Q: The target is a TetR-family transcriptional regulator from Slackia heliotrinireducens.

Target sequence: MARKRNEETVAAIRKAAFEIMLESGYVACTYTELAKLTGIPRTTVQHYLPEKNMIANEFMSCIAELCLQHGRMLAGEDQRPVVVYFLTGQTSHGLYYSTPGLRQFLLDVSASRDLQYAVTPDFYDWYLQMQDIEAPDVCDSVQDAMTFDNGGVYEVHYKCIKDGRVPNIAFLNRRALETLAGIMGVSSEEFDDVVKRYSIDNDTLLKAGAELAAKLRP

Starting nanobody binder, numbered sequentially along the chain: QVQLQESGGGLVQAGGSLRLSCAASGNVFGIKITGWYRQAPGKERELVASISSIGLTNYADSVKGRFTISRDNAKNTVYLQMNSLKPEDTAVYYCAAALTPSRGGRPLLEEEYNYWGQGTQVTVSS

In silico complex, binder last:
């Protein structure tokens, strides 16, 4: 009885939060709005979700999983980690730019270091695991390079969204991956070939993104 | 803050199958990794399988090809499908959950898991 009620409460909160974030971004996802949409008292919502960034983390994780599946599909027989990661990153940006609500969500993340810190690590962990690189042997220089790349990517998103434009998504993902690929031993020649072969134009990415966004609806 | 409850254990003949479930309750929104561990009598507890918040899986060599970890986010439940069971799979199986991913892609160490279930017995007879 109590476990079934807990599942129903968690499911209702998740559904409402995903609906708000998908339509209006993260800042709009307040405890007041969650309580309004679910019919659950605000104090109960806060009990189940004591920090709102946890639901943003879950939302972005669902997006990441969907984009990884799509990136693997696009990679076909070429399942090299650098290829899958490059396609996954392009797919992810295409998805976030595909609707006004997801653009607002990406803007909200790009404006908040606390939220960026809460949501970013899974893709770097995935990539390092695919290259069989052992933590904690990742030195401070590698961590600084990852921070540099991640910070640069979010700054570009912030500026582009405020300016009302979409960045060159393939170029941005090339820049985001370049340092990590080099650290992982992917030669400049191999990386250039991956970029040449697997760069996707913005219009194609935005169309795929809109189709994928429909799958996020609870 | 998070409670984990395992189910699905029992007695099965060699070559058979079982599916274990790990249901999470409480403040489940922060779980980054869920893992299954097992401990046979007189042995150290060992990782069997884990799954991350983005669906990345890891398996012990002894179970690859026979066991499959999966999750159902709507039910906050992680499953371990165990096929082609052998007597050496006999153990108490524990579910564990962590709020932080490993840094640098390394699988989590056992001590990095924040929450543990009480365990479920799996016995494989010959």
């Amino acid at each position: 009885m109590a476990r079934k009620r807990n599942e129903e409460t968690v499911a209702a909160i998740r559904k409402a939060a995903f609906e708000i974030m998908l339509e209006s971004g993260y800042v709009a996802c307040t405890y007041t709005e969650l309580a309004k949409l679910t019919g659950i008292p605000r104090t109960t919502v806060q009990h189940y979700l004591p920090e709102k960034n946890m639901i943003a983390n879950e939302f972005m994780s669902c997006i990441a999983e969907l984009c990884l599946q799509h990136g693997r599909m696009l990679a076909g027989e070429d399942q090299r980690p650098v290829v899958v990661y490059f396609l996954t990153g392009q797919t992810s940006h295409g998805l976030y730019y595909s609707t006004p609500g997801l653009r607002q969500f990406l803007l909200d993340v790009s404006a908040s270091r606390d939220l960026q810190y809460a949501v970013t690590p899974d893709f770097y962990d995935w990539y390092l695991q695919m290259q069989d690189i052992e933590a904690p042997d990742v030195c401070d220089s590698v961590q600084d390079a990852m921070t540099f790349d991640n910070g640069g990517v979010y700054e570009v998103h912030y500026k582009c969204i405020k300016d009302g434009r979409v960045p060159n998504i393939a170029f941005l993902n090339r820049r985001a991956l370049e340092t990590l690929a080099g650290i992982m031993g992917v030669s400049s020649e191999e990386f250039d070939d991956v970029v040449k072969r697997y760069s996707i134009d913005n219009d194609t990415l935005l169309k795929a993104g809109a189709e994928l966004a429909a799958k996020l609806r609870p | 803050q998070v409670q984990l409850q395992e189910s699905g254990g029992g007695l099965v003949q060699a070559g058979g199958s079982l599916r274990l479930s790990c249901a999470a309750s409480g403040n489940v929104f922060g779980i980054k990794i869920t893992g299954w561990y097992r401990q046979a009598p007189g042995k150290e507890r060992e990782l069997v399988a884990s799954i991350s918040s983005i669906g990345l899986t890891n398996y012990a060599d002894s179970v690859k090809g026979r066991f499959t970890i999966s999750r159902d986010n709507a039910k906050n439940t992680v499953y371990l499908q165990m096929n082609s069971l052998k007597p050496e799979d006999t153990a108490v199986y524990y579910c564990a959950a962590a709020l932080t991913p490993s840094r640098g892609g390394r699988p989590l160490l056992e001590e990095e898991y924040n929450y543990w279930g009480q365990g479920t017995q799996v016995t494989v007879s010959s």

A: Every structure here, and every gain, loss or tie in binding, is computed rather than measured.

Q: Is Ser53→Asp, in CDR2, predicted to make the nanobody a weaker binder?

A: No, predicted binding is about unchanged. Ser53 hydrogen-bonds to the target's Asp122, whereas the aspartate rests against the target's Ser61 and bonds there instead. The binder's Gln5 also picks up the target's Arg3. Trading one polar partner for another seems to gain little, and the starting sequence remains the working design.

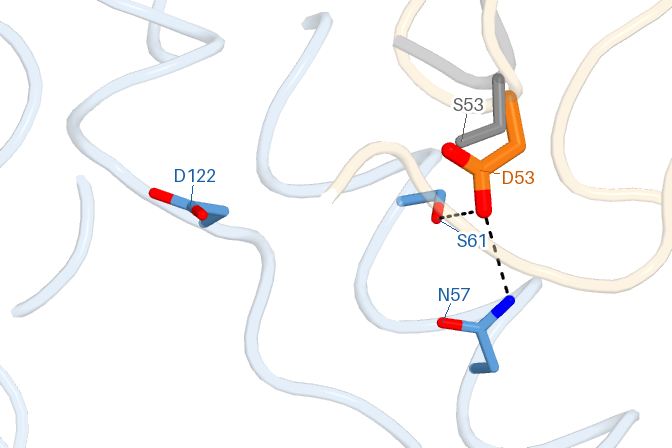
Ser53→Asp with the target's Asn57, Ser61 and Asp122; close-ups show the old side chain in gray, the new one in orange and target residues in blue. Only one of the repeated predictions is pictured each time, with dashes for its possible hydrogen bonds; the discussion ignores those that don't recur across predictions.

Q: How does Lys32→Gly/Leu56→Tyr alter the modelled interaction?

A: It is greatly diminished, and the pair is dropped. In the working design, Lys32 in CDR1 forms a salt bridge with the target's Asp122, and Leu56 in CDR2 lies against the target's Trp126. Glycine removes the charge and tyrosine adds bulk, but the variant has no reliable placement, and this design cannot separate their effects.

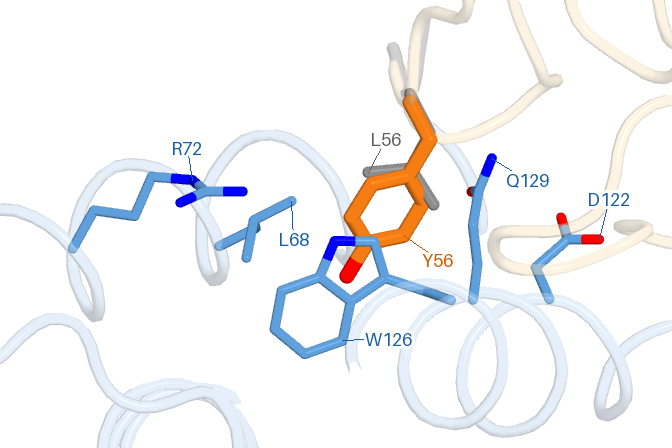
Leu56→Tyr, laid onto the earlier design's pose, with the target's Leu68, Arg72, Asp122, Trp126 and Gln129.

Q: Can Ile54→Leu/Gly105→Asp be regarded as beneficial for predicted engagement?

A: No, it is detrimental, and neither edit is kept. Ile54 in CDR2 sits against the target's Ser61 and Asp122, while the backbone of Gly105 in CDR3 hydrogen-bonds to the target's Asp125. How the variant docks is uncertain. Leucine's different branching may fit poorly, or the new aspartate may be repelled by Asp125.

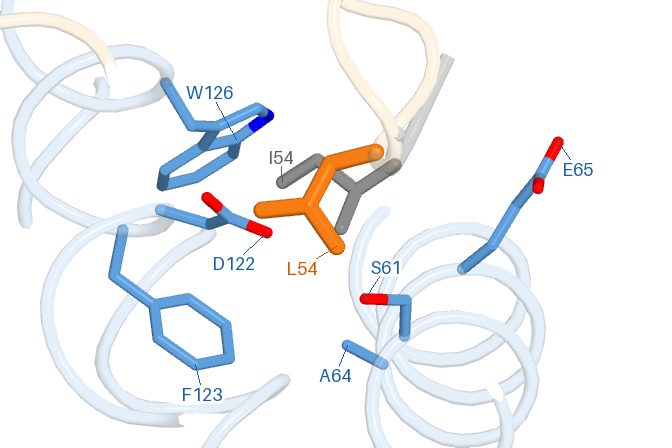
Ile54→Leu with the target's Ser61, Ala64, Glu65, Asp122, Phe123 and Trp126.

Q: Could Ile54→Ser cost the binder some of its predicted grip?

A: Yes, the grip loosens, and no dependable pose emerges. Serine is small and polar, so it probably cannot cover the surface that isoleucine fills between the target's Ser61 and Asp122. Ile54 stays.

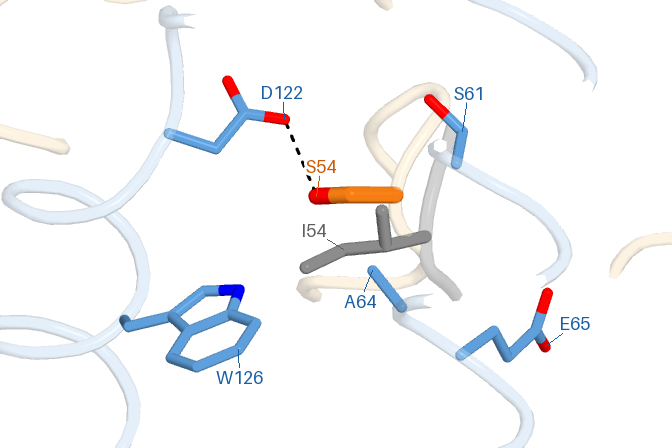
Ile54→Ser with the target's Ser61, Ala64, Glu65, Asp122 and Trp126.

Q: True or false: the Leu56→Glu variant is expected to bind less tightly than the working design.

A: True, it is expected to bind less tightly. Leucine offers a nonpolar surface to the ring of the target's Trp126, and a charged glutamate is costly to shield from water there. That is an inference, since the variant's position on the target is unresolved. Leu56 is retained.

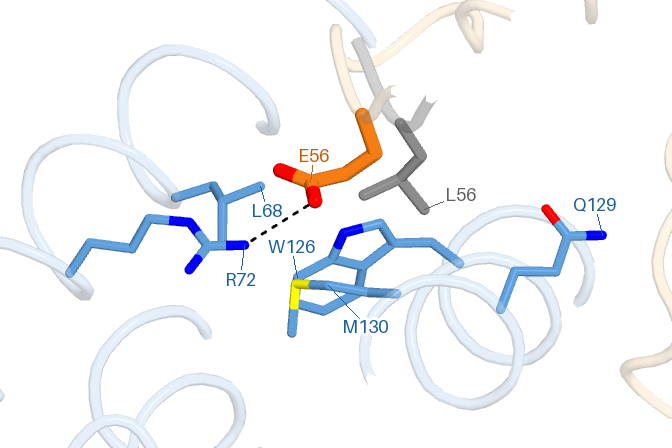
Leu56→Glu with the target's Leu68, Arg72, Trp126, Gln129 and Met130.

Q: Does Phe29→His/Gly104→Ser make this a weaker binder in the predictions?

A: Yes, weaker, so both are discarded. Phe29 in CDR1 nestles in a largely hydrophobic pocket formed by the target's Val10, Ile13, Arg14, Tyr48, Leu49, Met54 and Ile55. Gly104 in CDR3 only grazes the target's Asp125, Leu128, Ala135 and Val138. The variant finds no convincing pose. A more polar ring may suit the pocket badly, though serine could also disturb the CDR3 loop.

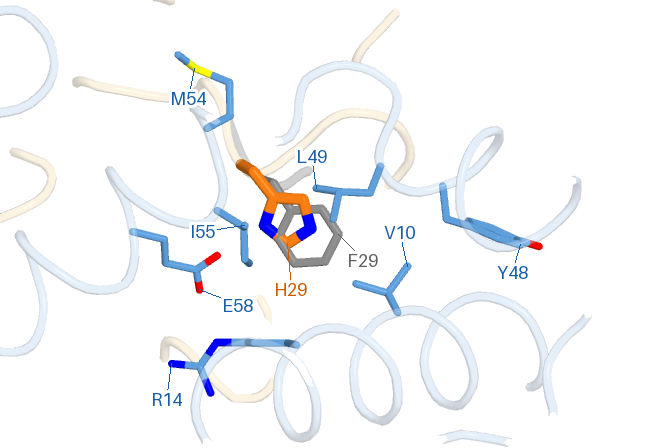
Phe29→His with the target's Val10, Arg14, Tyr48, Leu49, Met54, Ile55 and Glu58.

Q: What does Asn58→Arg do to the computed interaction?

A: It enhances it. Asn58 in CDR2 hardly reaches the target's Gln129, whereas the longer arginine lies along it and forms a hydrogen bond. Added reach is a likely reason for the gain, although the backbone of the binder's Gly26 also acquires a bond to the target's Asn6. This becomes the working design.

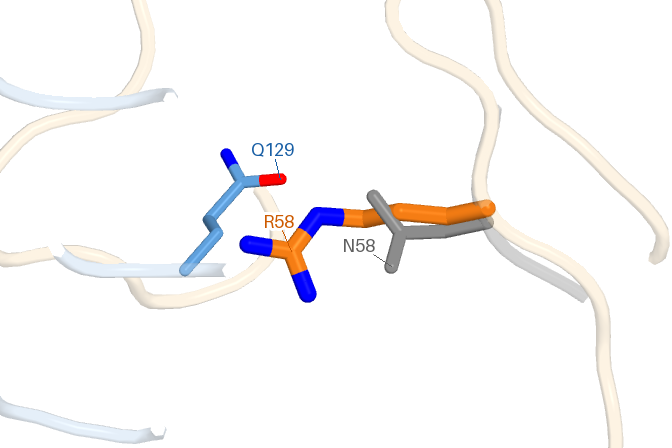
Asn58→Arg with the target's Gln129.

Q: Would Lys32→Gly on its own benefit predicted engagement?

A: No, it is severely detrimental, leaving no trustworthy pose. In the current model Lys32 only brushes the target's Asn57, Ala118 and Asp122, so its contacts do not explain so large a loss. Its charge may matter near this acidic surface, or glycine may make CDR1 too flexible. The result suggests this edit could account for the earlier pair's decline. Lys32 stays.

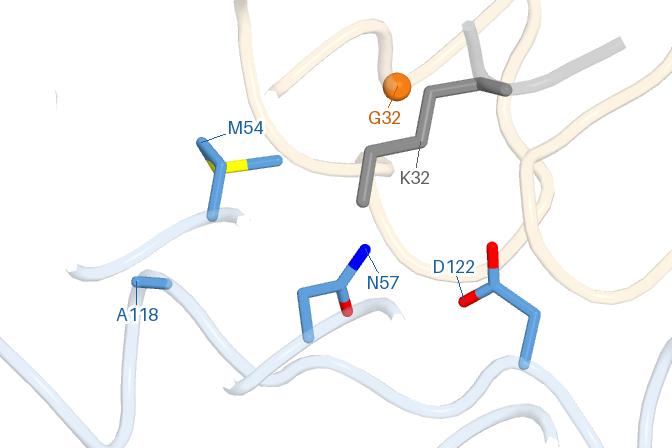
Lys32→Gly with the target's Met54, Asn57, Ala118 and Asp122.

Q: Might Phe29→Ile/Ser53→Leu loosen the modelled grip?

A: No, the grip tightens, and both edits join the working design. Ile29 keeps the target's Val10, Leu49 and Ile55, adds Met54, and gives up Ile13, Arg14 and Tyr48. Leu53 exchanges serine's hydrogen bond to the target's Asp122 for packing against Glu58 and Ser61.

Elsewhere, the binder's Asn27 leaves the target's Pro50 and bonds to the backbone of His47, while the binder's Arg58 stops packing against Gln129. The pocket apparently does not require an aromatic ring, but neither edit can be credited alone.

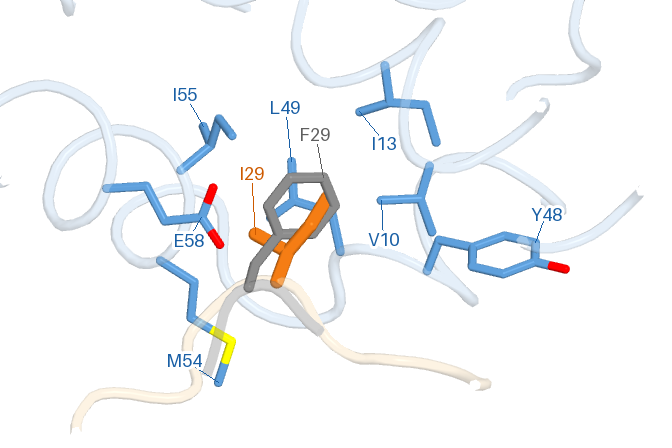
Phe29→Ile with the target's Val10, Ile13, Tyr48, Leu49, Met54, Ile55 and Glu58.

Q: True or false: Pro101→Ser, in CDR3, is predicted to bind less tightly than the working design.

A: False; predicted binding is roughly equal. Pro101 has no lasting contact, while serine hydrogen-bonds to the target's Asp122, and the binder's Arg58 settles against Gln129 again. An exposed hydrogen bond often gains little over bonding to water, and losing proline's rigidity may offset it. The edit is not carried forward.

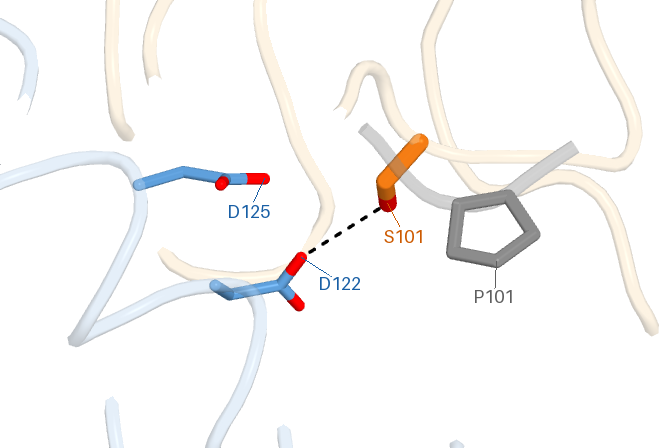
Pro101→Ser, with the old binder laid onto the new pose, beside the target's Asp122 and Asp125.

Q: Is Gly105→Glu expected to weaken binding?

A: Yes, it is predicted to be weaker. Glycine's backbone bond to the target's Asp125 disappears, and glutamate finds no stable partner. The binder shifts, its Ile54 losing the target's Asp122 and Phe123, and its Thr57 losing a backbone bond to Gln129. Charge repulsion or a need for glycine's backbone freedom would fit both this result and the earlier design with aspartate here. Gly105 remains.

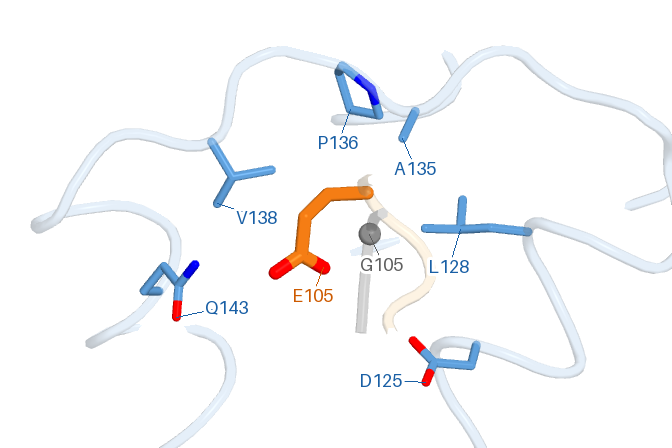
Gly105→Glu with the target's Asp125, Leu128, Ala135, Pro136, Val138 and Gln143.

Q: How does Ile54→Asp/Ser102→Asp change the predicted interaction?

A: It is sharply diminished, and the pair is set aside. Ile54 now fits against the target's Ser61, Ala64, Asp122 and Phe123, while Ser102 in CDR3 hydrogen-bonds to the target's Asp125 and the backbone of Pro121. The variant cannot be placed with confidence. Both edits bring negative charge toward target aspartates, so repulsion is plausible, on top of losing isoleucine's packing.

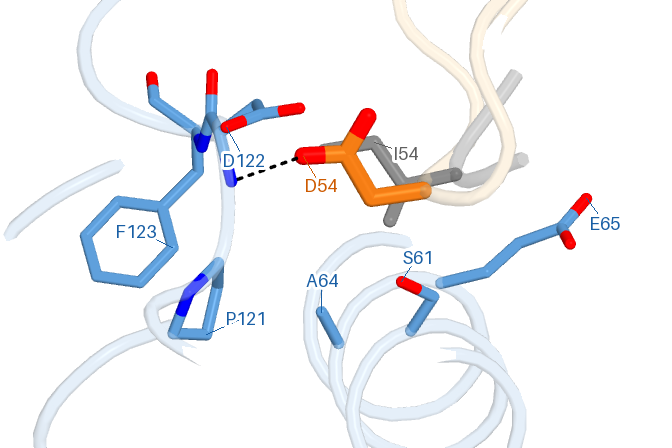
Ile54→Asp with the target's Ser61, Ala64, Glu65, Pro121, Asp122 and Phe123.

Q: Can Leu99→Lys/Ser102→Val, both in CDR3, be considered beneficial in the models?

A: Yes, the pair is beneficial and enters the working design. Leu99 has no consistent contact, and lysine just skims the target's Met54. Val102 gives up serine's hydrogen bonds and instead presses against the target's Pro121 and Asp122. Nonpolar contact with the proline ring may be worth more than those bonds, and lysine's charge may suit the acidic surface, but their shares are unknown.

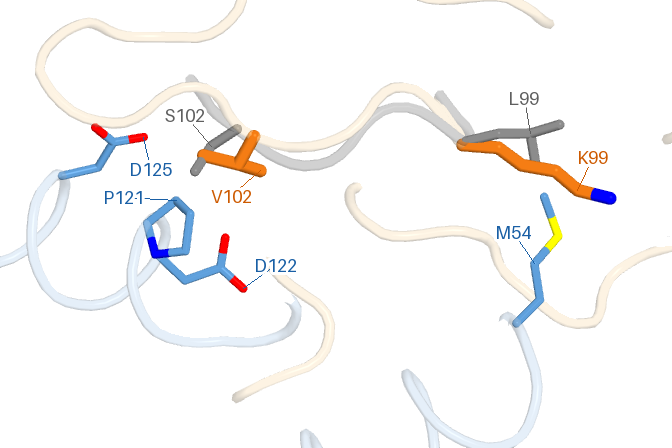
Ser102→Val and Leu99→Lys with the target's Met54, Pro121, Asp122 and Asp125.

Q: Could Leu56→Ser/Pro101→Ser cost some of the computed grip?

A: Yes, the grip loosens, and the working design stands. Leu56 lies against the target's Leu68, Asp122 and Trp126, whereas serine makes only glancing contact with Trp126 and Gln129. Ser101 merely brushes the target's Pro121, where proline had no steady contact. The binder's Ile54 gains Trp126, but its Gly104 loses a backbone bond to the target's Gln143. Since Pro101→Ser was about neutral earlier, lost leucine packing is the likelier cause.

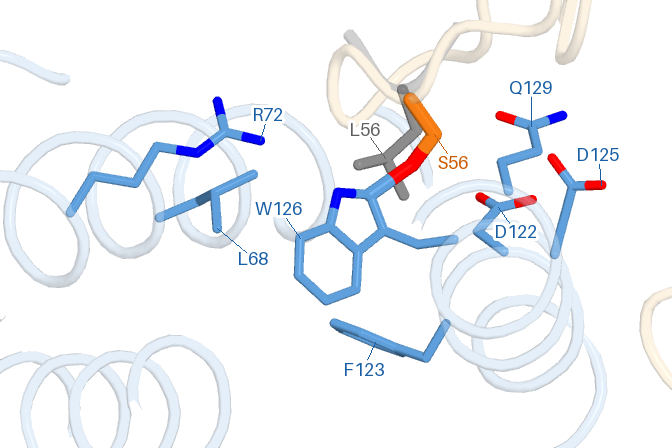
Leu56→Ser with the target's Leu68, Arg72, Asp122, Phe123, Asp125, Trp126 and Gln129.

Q: Which design comes out best overall?

A: The one carrying Phe29→Ile/Ser53→Leu/Asn58→Arg/Leu99→Lys/Ser102→Val. It is predicted to bind far better than the start, with moderate confidence in the modelled interface.

Final sequence: QVQLQESGGGLVQAGGSLRLSCAASGNVIGIKITGWYRQAPGKERELVASISLIGLTRYADSVKGRFTISRDNAKNTVYLQMNSLKPEDTAVYYCAAAKTPVRGGRPLLEEEYNYWGQGTQVTVSS

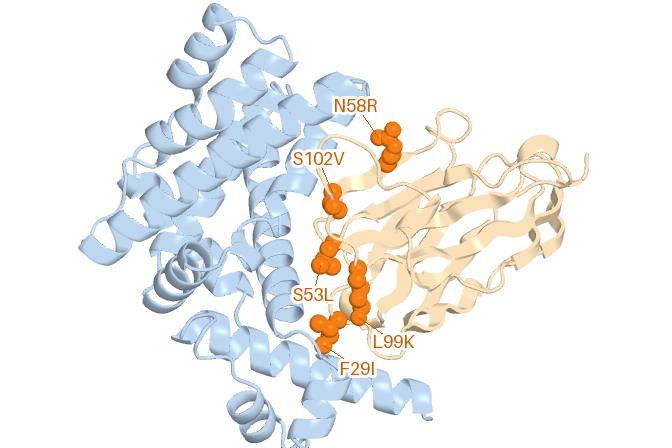
The whole final complex, with the target pale blue, the binder pale orange and side chains that differ from the start as orange spheres.

Q: What does this target want from a binder?

A: The predictions favor nonpolar side chains at the main packing sites: binder Ile29 in the pocket around the target's Val10, Leu49 and Ile55, binder Ile54 against Ala64 and Phe123, and binder Leu56 against Leu68 and Trp126. Binder Leu53 and Val102 add packing, though each improves the design only as part of a pair.

Around these, the predictions favor the binder's Lys32, which in the final model forms a salt bridge with the target's Asp122 and bonds to the backbone of Ala118. They also favor a long side chain such as arginine at binder position 58 to reach the target's Gln129, and glycine at 105 for its backbone bond to Asp125.

They disfavor glycine at binder position 32, small polar or acidic residues at 54 and 56, and added negative charge in CDR3 near the target's Asp122 and Asp125. An extra hydrogen bond alone is no assurance of better predicted binding.